User: The target is a conserved domain protein from Acaryochloris.

Target sequence: MAENGVQDRVKLVFSDILDIDLQTISDDLGPDNCDSWDSMNNLRLITALEEEFSISFSMEEISSMVDISRVFELIESKS

Starting nanobody, numbered sequentially along the chain: EVQLVESGGGLVRAGGSLRLSCAASLRTFSFSTGIMGWFRQDPGKEREFVAAILVRNGLSSYPDSVKGRFTISKDNARNAVYLQMNNLKPEDTAVYYCAVQVISSSSRRLKEYWGQGTQVTVSS

This is the structural model for those sequences.
Amino acid sequence: MAENGVQDRVKLVFSDILDIDLQTISDDLGPDNCDSWDSMNNLRLITALEEEFSISFSMEEISSMVDISRVFELIESKS
Amino acid sequence: EVQLVESGGGLVRAGGSLRLSCAASLRTFSFSTGIMGWFRQDPGKEREFVAAILVRNGLSSYPDSVKGRFTISKDNARNAVYLQMNNLKPEDTAVYYCAVQVISSSSRRLKEYWGQGTQVTVSS
């Protein structure tokens, strides 16, 4: 139940921060295929995800966030 | 609420340096969360991103126009961030605003707080 909601909640955060349609978010969404996922918005995403899920990302984890699927994995492993 | 106090602006010749300071003075801001940063603006134009730092871990970000010349840093003890501006150019002339962005725990929305701005003028 909570695991199915994790991906939906992550996508809502991405939609809000990156100002993109929720329906356009594929599992391979990343900085290389999303112009609004720039360095400033990357900081905003990190902050919003940490607040949404009440977690903290290490610098190593942050550097590994090459696409939204990796973000799903990281958050699911910390739940 | 967040109160932001900028200082350090002024007049400097091209090639010179300035250090801007921004202190967050408030009861509700947790320095362990959020983003602090600097934006700049000429009259009649949109604000331009200059530098930002993630308060928790110090991860920083810059646009290409200032990368290598400007450095943002934080001082957790003072709830403050600094912008070291080196090799200043006339095109860096602007009003510089400190900003804080936090996620409200009650609404899940980004809240932005802005300082009053400090003038930086770079003469030839």

Advisor: Every structure and outcome here is a computed prediction, with no measurement behind it.

User: What happens with aspartate in place of the nanobody's Leu54 and phenylalanine in place of Leu59?

Advisor: Predicted affinity falls, so the starting design remains the template. Both CDR2 leucines rest against the target's Leu43, and Leu59 also reaches its Met59 and Ile62. The variant cannot be placed reliably. A charge or a bulky ring may suit this hydrophobic patch poorly, but their effects cannot be separated.

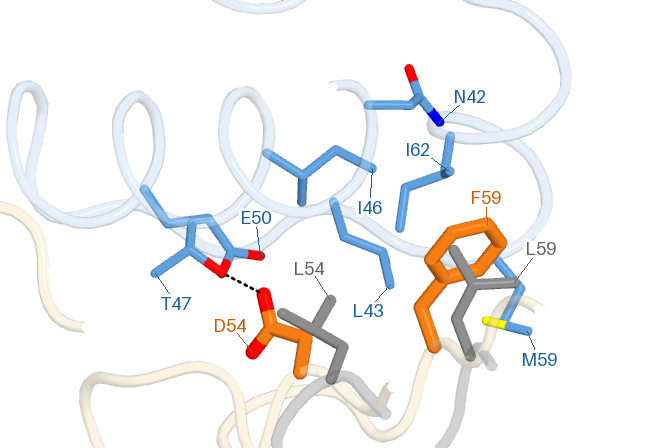
Aspartate 54 and phenylalanine 59 near the target's Leu43, Met59 and Ile62, with old side chains gray, new ones orange and target residues blue. The close-ups each come from a single predicted structure, whose polar contacts are dashed; the text counts only contacts that most of the models share.

User: How about proline in place of Ile103, in CDR3?

Advisor: Predicted affinity rises sharply, and this becomes the template. Isoleucine lies against the target's Thr47, Ala48 and Glu51; proline keeps Thr47 and Glu51. Further along, the nanobody's Arg108 and Arg109 now meet the target's Asp16, with Arg109 hydrogen-bonding to its backbone. Proline restricts backbone motion, so it may hold the loop in a shape that brings those arginines in.

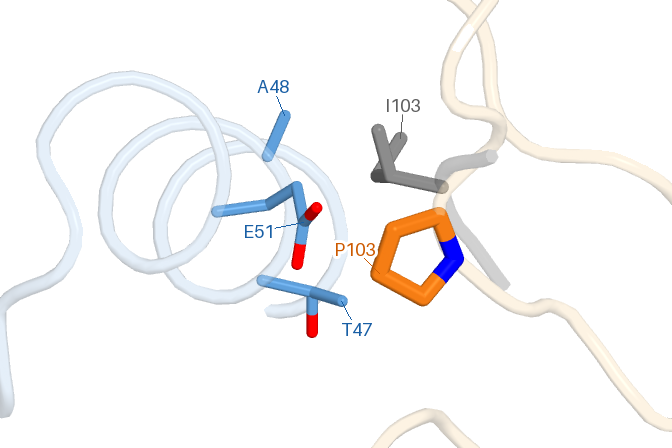
Proline in place of Ile103, beside the target's Thr47, Ala48 and Glu51.

User: And lysine in place of Gly34, in CDR1?

Advisor: That is expected to hurt, and Gly34 stays. Glycine only grazes the target's Thr47, whereas lysine leans on it and forms a salt bridge with Glu51. The nanobody's Glu112 also pairs with the target's Arg44, but Pro103 loses Thr47. Exposed salt bridges may be worth too little to offset disturbing that fit.

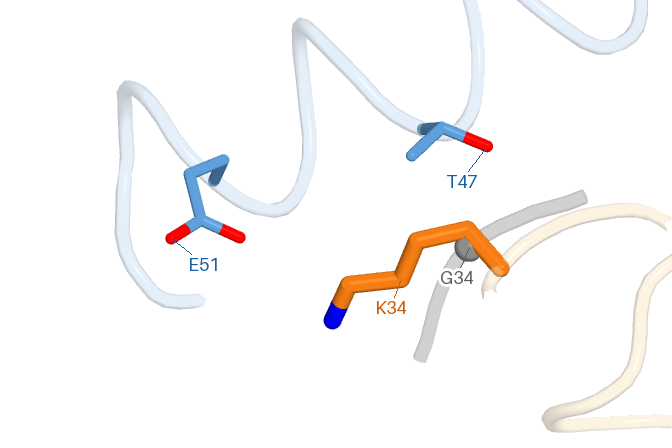
Lysine in place of Gly34, with the target's Thr47 and Glu51.

User: What about glycine in place of Ser61, with arginine in place of Pro103?

Advisor: The pair is predicted to be severely damaging. Ser61 hydrogen-bonds to the target's Ser39 and nestles against Leu43, while glycine hardly reaches either. Arg103 makes a salt bridge with the target's Glu51 but gives up Thr47. Although the nanobody's Ile35 picks up Thr47, Leu110 loses it, and Arg108 leaves the target's Leu12 and Asp16. Losing either the hydroxyl or the loop's stiffness could be responsible.

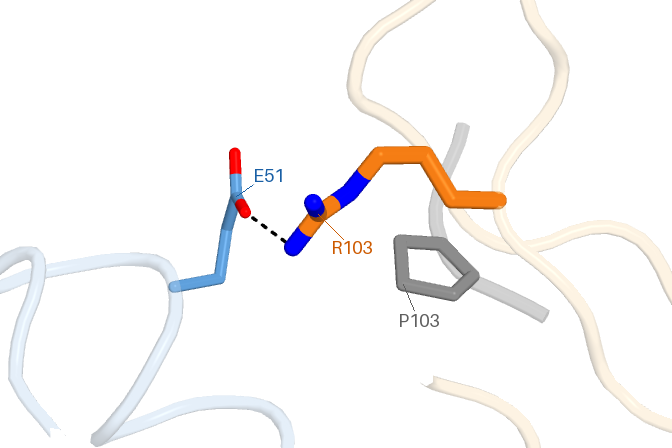
Arginine in place of Pro103 by the target's Glu51, with the old binder laid onto the new pose.

User: Suppose we put glutamine in place of Ile35 and proline in place of Leu59?

Advisor: Predicted affinity drops steeply. In the template, Ile35 of CDR1 sits against the target's Met40, Leu43 and Arg44, and Leu59 against its Leu43 and Met59. No dependable bound arrangement emerges for the variant. Glutamine brings polarity to a greasy spot and proline may distort the backbone, so either is a plausible cause.

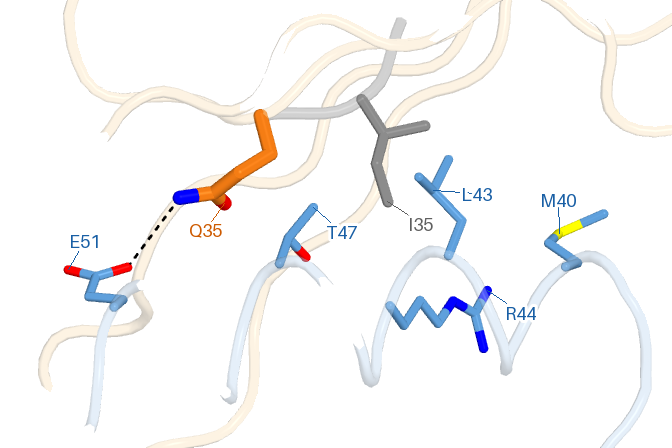
Glutamine in place of Ile35, among the target's Met40, Leu43, Arg44, Thr47 and Glu51.

User: What does the round with alanine in place of Ile35 and phenylalanine in place of Ile53 give?

Advisor: It is expected to hurt badly, and the variant's position on the target is uncertain. Alanine could leave a gap where Ile35 meets the target's Met40, Leu43 and Arg44. Ile53 in CDR2 only brushes the target's Leu43, so a ring there might instead upset the nanobody's own packing.

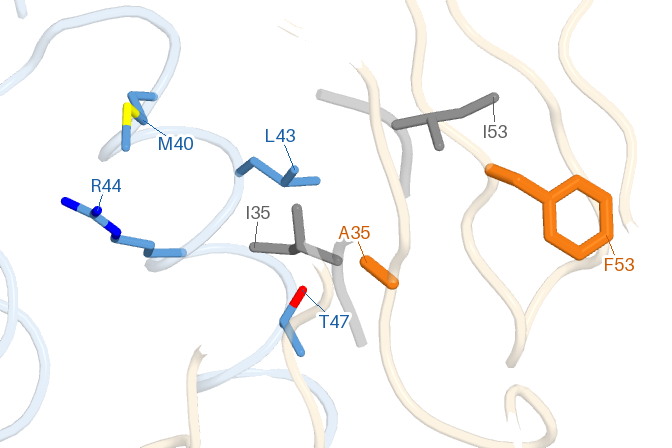
Alanine 35 and phenylalanine 53, with the target's Met40, Leu43, Arg44 and Thr47.

User: What about isoleucine in place of Gln101, in CDR3?

Advisor: This is predicted to be tolerated, without a gain, so Gln101 stays. Its hydrogen bond to the target's Arg44 gives way to faint contact with Met40 and Arg44. The nanobody's Glu112 gains a salt bridge to Arg44 and Leu110 reaches the target's Ile17, while Ser61 fits less closely against Ser39. These shifts may cancel out.

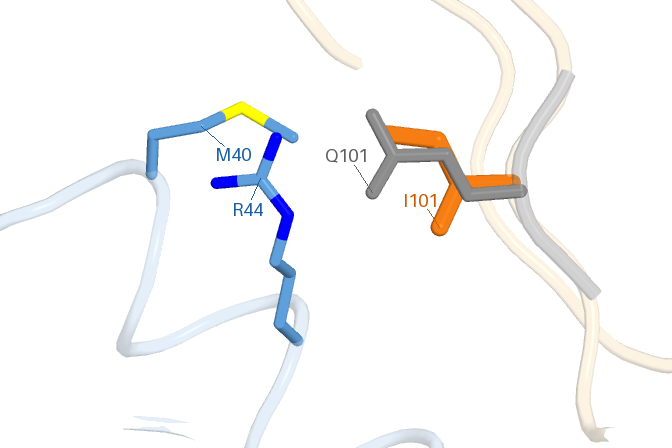
Isoleucine in place of Gln101, next to the target's Met40 and Arg44.

User: And valine in place of Ile35, together with arginine in place of Asn57?

Advisor: A large fall in affinity is predicted. The shorter valine keeps the target's Leu43 but loses Met40 and Arg44. In CDR2, Asn57 lies against the target's Met59; arginine instead hydrogen-bonds to the backbone of the target's Phe57, a bond the nanobody's Arg56 loses. Reduced packing at either position could explain the fall, despite small contact gains in CDR3.

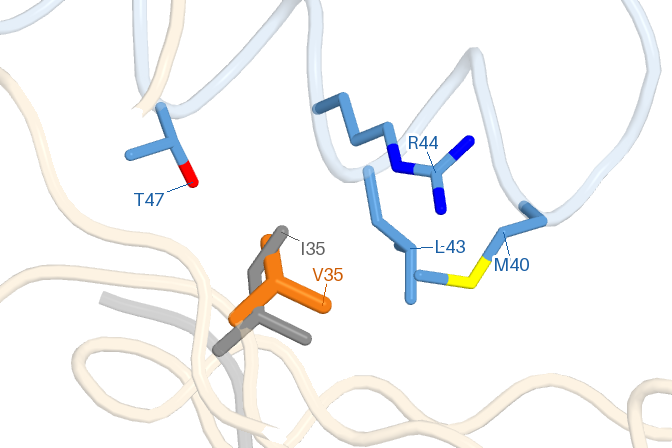
Valine in place of Ile35, facing the target's Met40, Leu43, Arg44 and Thr47.

User: What if we use leucine in place of Ile35 and isoleucine in place of Leu59?

Advisor: These replacements are predicted to be highly damaging. Leu35 keeps the target's Met40, Leu43 and Arg44. Ile59 retains the target's Met59 and gains Ile62 but loses Leu43, while the nanobody's Asn57 slips off Met59. Size and hydrophobicity are unchanged, which suggests that side-chain branching matters at one or both sites.

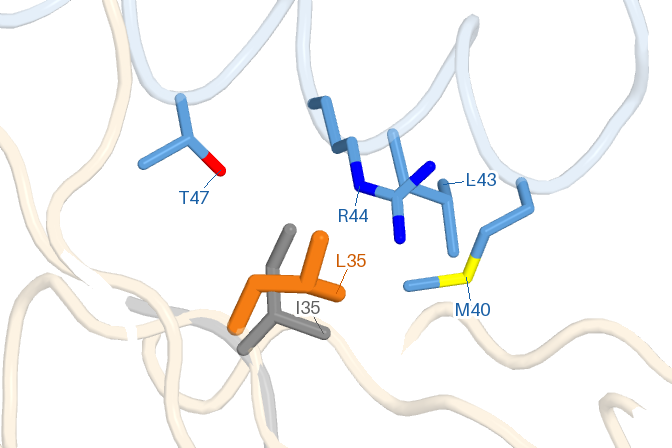
Leucine in place of Ile35, with the target's Met40, Leu43, Arg44 and Thr47.

User: How do proline in place of Ala52 and phenylalanine in place of Leu54 fare?

Advisor: Predicted affinity falls a long way. In the template, Ala52 of CDR2 touches the target's Met40 and Leu54 touches its Leu43, but the variant finds no convincing fit. Proline may disrupt the strand, or the larger side chains may crowd the target's helix.

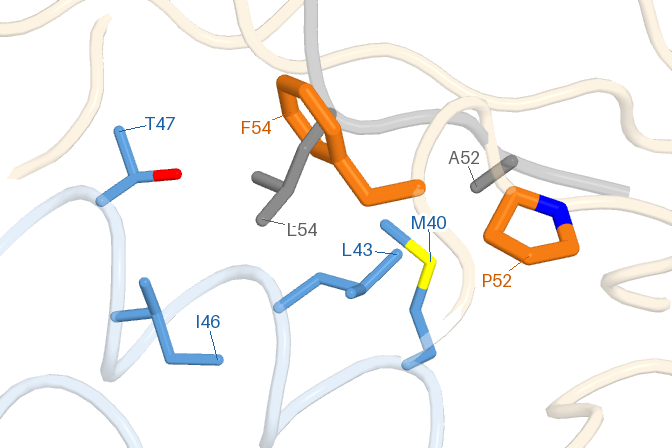
Proline 52 and phenylalanine 54 near the target's Met40, Leu43, Ile46 and Thr47, with the variant laid onto the earlier design's pose.

User: What about arginine in place of Ser105, in CDR3?

Advisor: Predicted affinity is essentially unchanged, and the template keeps serine. Neither residue makes lasting contact with the target, so the added charge apparently finds no partner.

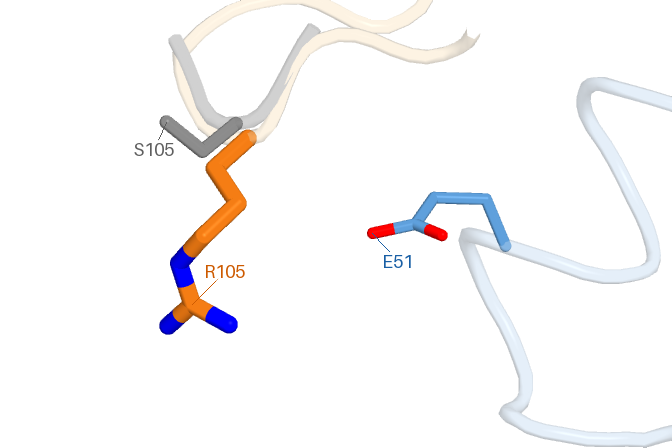
Arginine in place of Ser105, shown with the target's Glu51.

User: And asparagine in place of Ser61, plus tyrosine in place of Arg109?

Advisor: This combination is expected to hurt greatly. Asn61 stays against the target's Ser39 and Leu43, though its hydrogen bond goes to the Ser39 backbone rather than the side chain. Tyr109 only skims the target's Ile17, abandoning arginine's contact and backbone hydrogen bond with Asp16. That loss is a plausible cause, but asparagine may contribute.

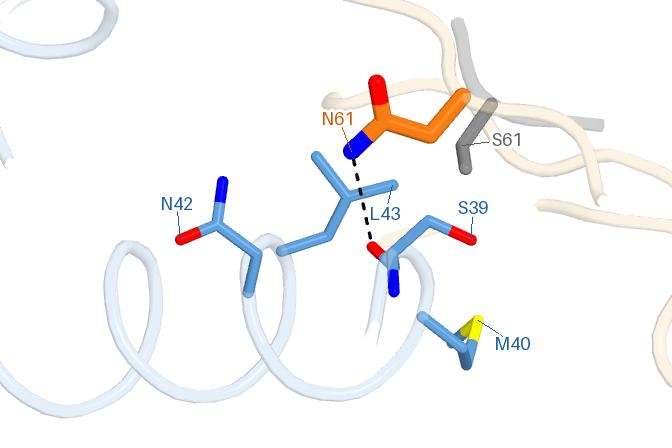
Asparagine in place of Ser61, beside the target's Ser39, Met40, Asn42 and Leu43.

User: What comes of serine in place of Thr33 and leucine in place of Asn57?

Advisor: The pair is predicted to be advantageous, and both join Pro103 in the template. Thr33 in CDR1 has no consistent target contact, and serine just grazes the target's Thr47. Leu57 lies against the target's Met59, as asparagine does. A hydrophobic side chain probably suits methionine better, although neither replacement is tested alone.

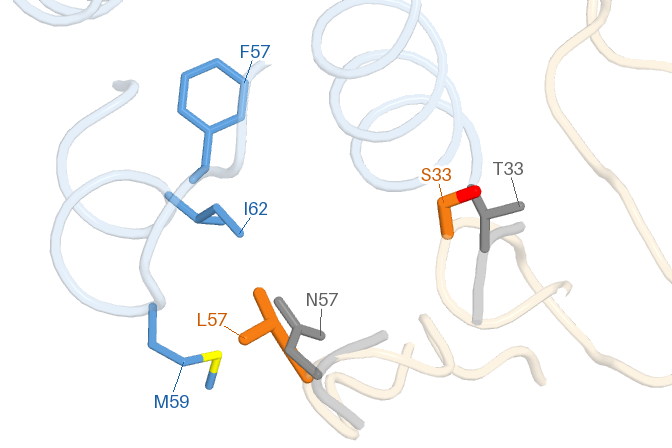
Leucine 57 and serine 33, with the target's Phe57, Met59 and Ile62.

User: What does isoleucine in place of Ala52 do?

Advisor: Predicted affinity plunges, and the complex can no longer be modelled with confidence. This replacement comes alone, so the loss belongs to position 52. Alanine's methyl group already meets the target's Met40, and there is probably no room for more, which also fits the round with proline here.

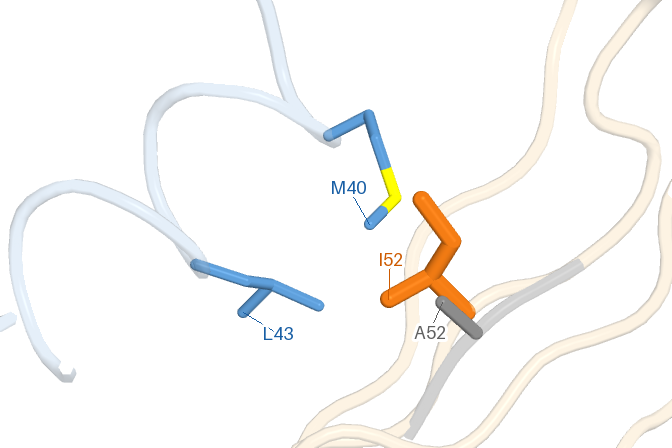
Isoleucine in place of Ala52 near the target's Met40 and Leu43, with the variant laid onto the earlier design's pose.

User: How does arginine in place of Ser105 behave in the current template?

Advisor: Again it is predicted to be neutral, and it is not kept. Serine and arginine each make only glancing contact with the target's Glu51, and no salt bridge forms.

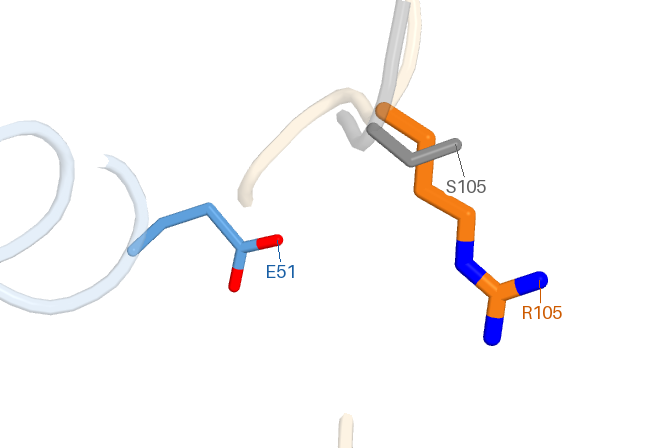
Arginine in place of Ser105, near the target's Glu51.

User: What about tyrosines in place of both Ser61 and Ser105?

Advisor: They are expected to hurt substantially. Tyr61 still touches the target's Ser39 and Leu43 but lacks serine's hydrogen bonds to the side chain and backbone of Ser39, and the nanobody's Leu59 loses Leu43. Tyr105 gives up only a faint contact with the target's Glu51. Position 61 is the likelier cause, though it is not isolated.

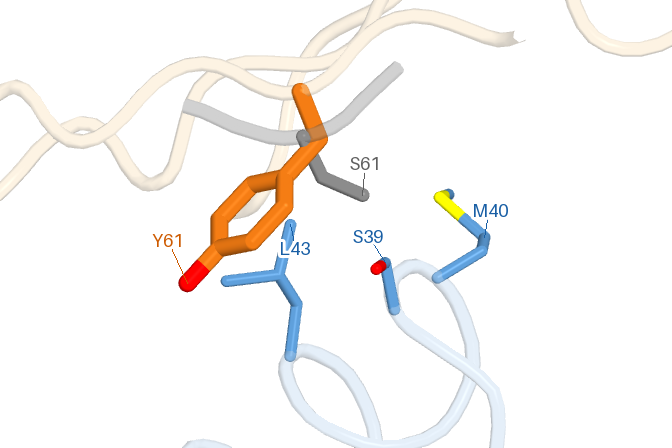
Tyrosine in place of Ser61, with the target's Ser39, Met40 and Leu43.

User: And arginine in place of Ser106, in CDR3?

Advisor: Predicted affinity holds level, so the template stands. Neither side chain steadily engages the target. The nanobody's Ser61 loses its hydrogen bond to the backbone of the target's Ser39, with no evident cost.

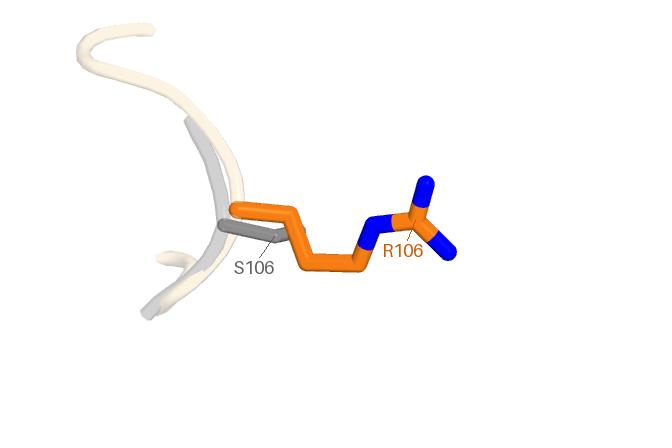
Arginine in place of Ser106, with no target residue close enough to be drawn.

User: Which design is best overall, and what does this target want?

Advisor: The best carries Ser33, Leu57 and Pro103. Its interface is modelled confidently, and its predicted affinity is far above the starting design's.

Its sequence: EVQLVESGGGLVRAGGSLRLSCAASLRTFSFSSGIMGWFRQDPGKEREFVAAILVRLGLSSYPDSVKGRFTISKDNARNAVYLQMNNLKPEDTAVYYCAVQVPSSSSRRLKEYWGQGTQVTVSS

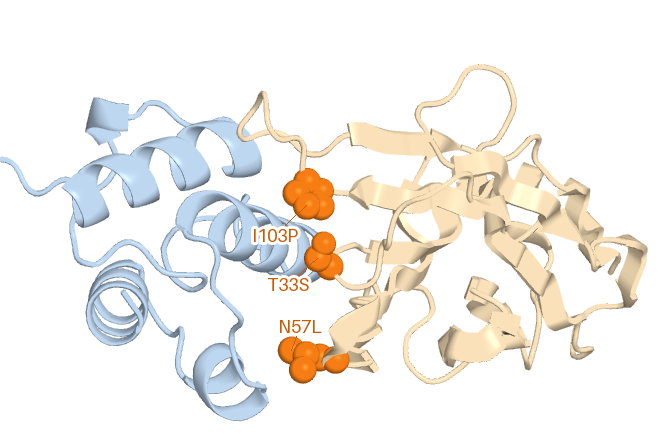
The final complex, with the target pale blue, the binder pale orange and side chains that differ from the start as orange spheres.

The predictions favor close hydrophobic packing over the target's Met40, Leu43 and Met59, supplied by the nanobody's Ile35, framework Phe49, a small Ala52, and leucines at 57 and 59. Around this patch, they favor a compact hydrogen-bonding Ser61 against the target's Ser39, with the nanobody's Arg56 pairing with the target's Glu50.

In CDR3, proline at 103 gives the clearest predicted gain, lying against the target's Thr47 and Glu51. In the final model, the nanobody's Arg108 and Arg109 flank the target's Asp16 and form salt bridges with its Glu52 and Asp19, respectively, while Leu110 covers its Arg44, Thr47 and Ala48. Position 101 tolerates isoleucine, and arginine at 105 or 106 adds nothing.

The predictions argue against bulk at 52 and lysine at 34. They also discourage replacing Ile35, Leu54, Leu59 or Ser61, though that evidence comes entirely from paired replacements.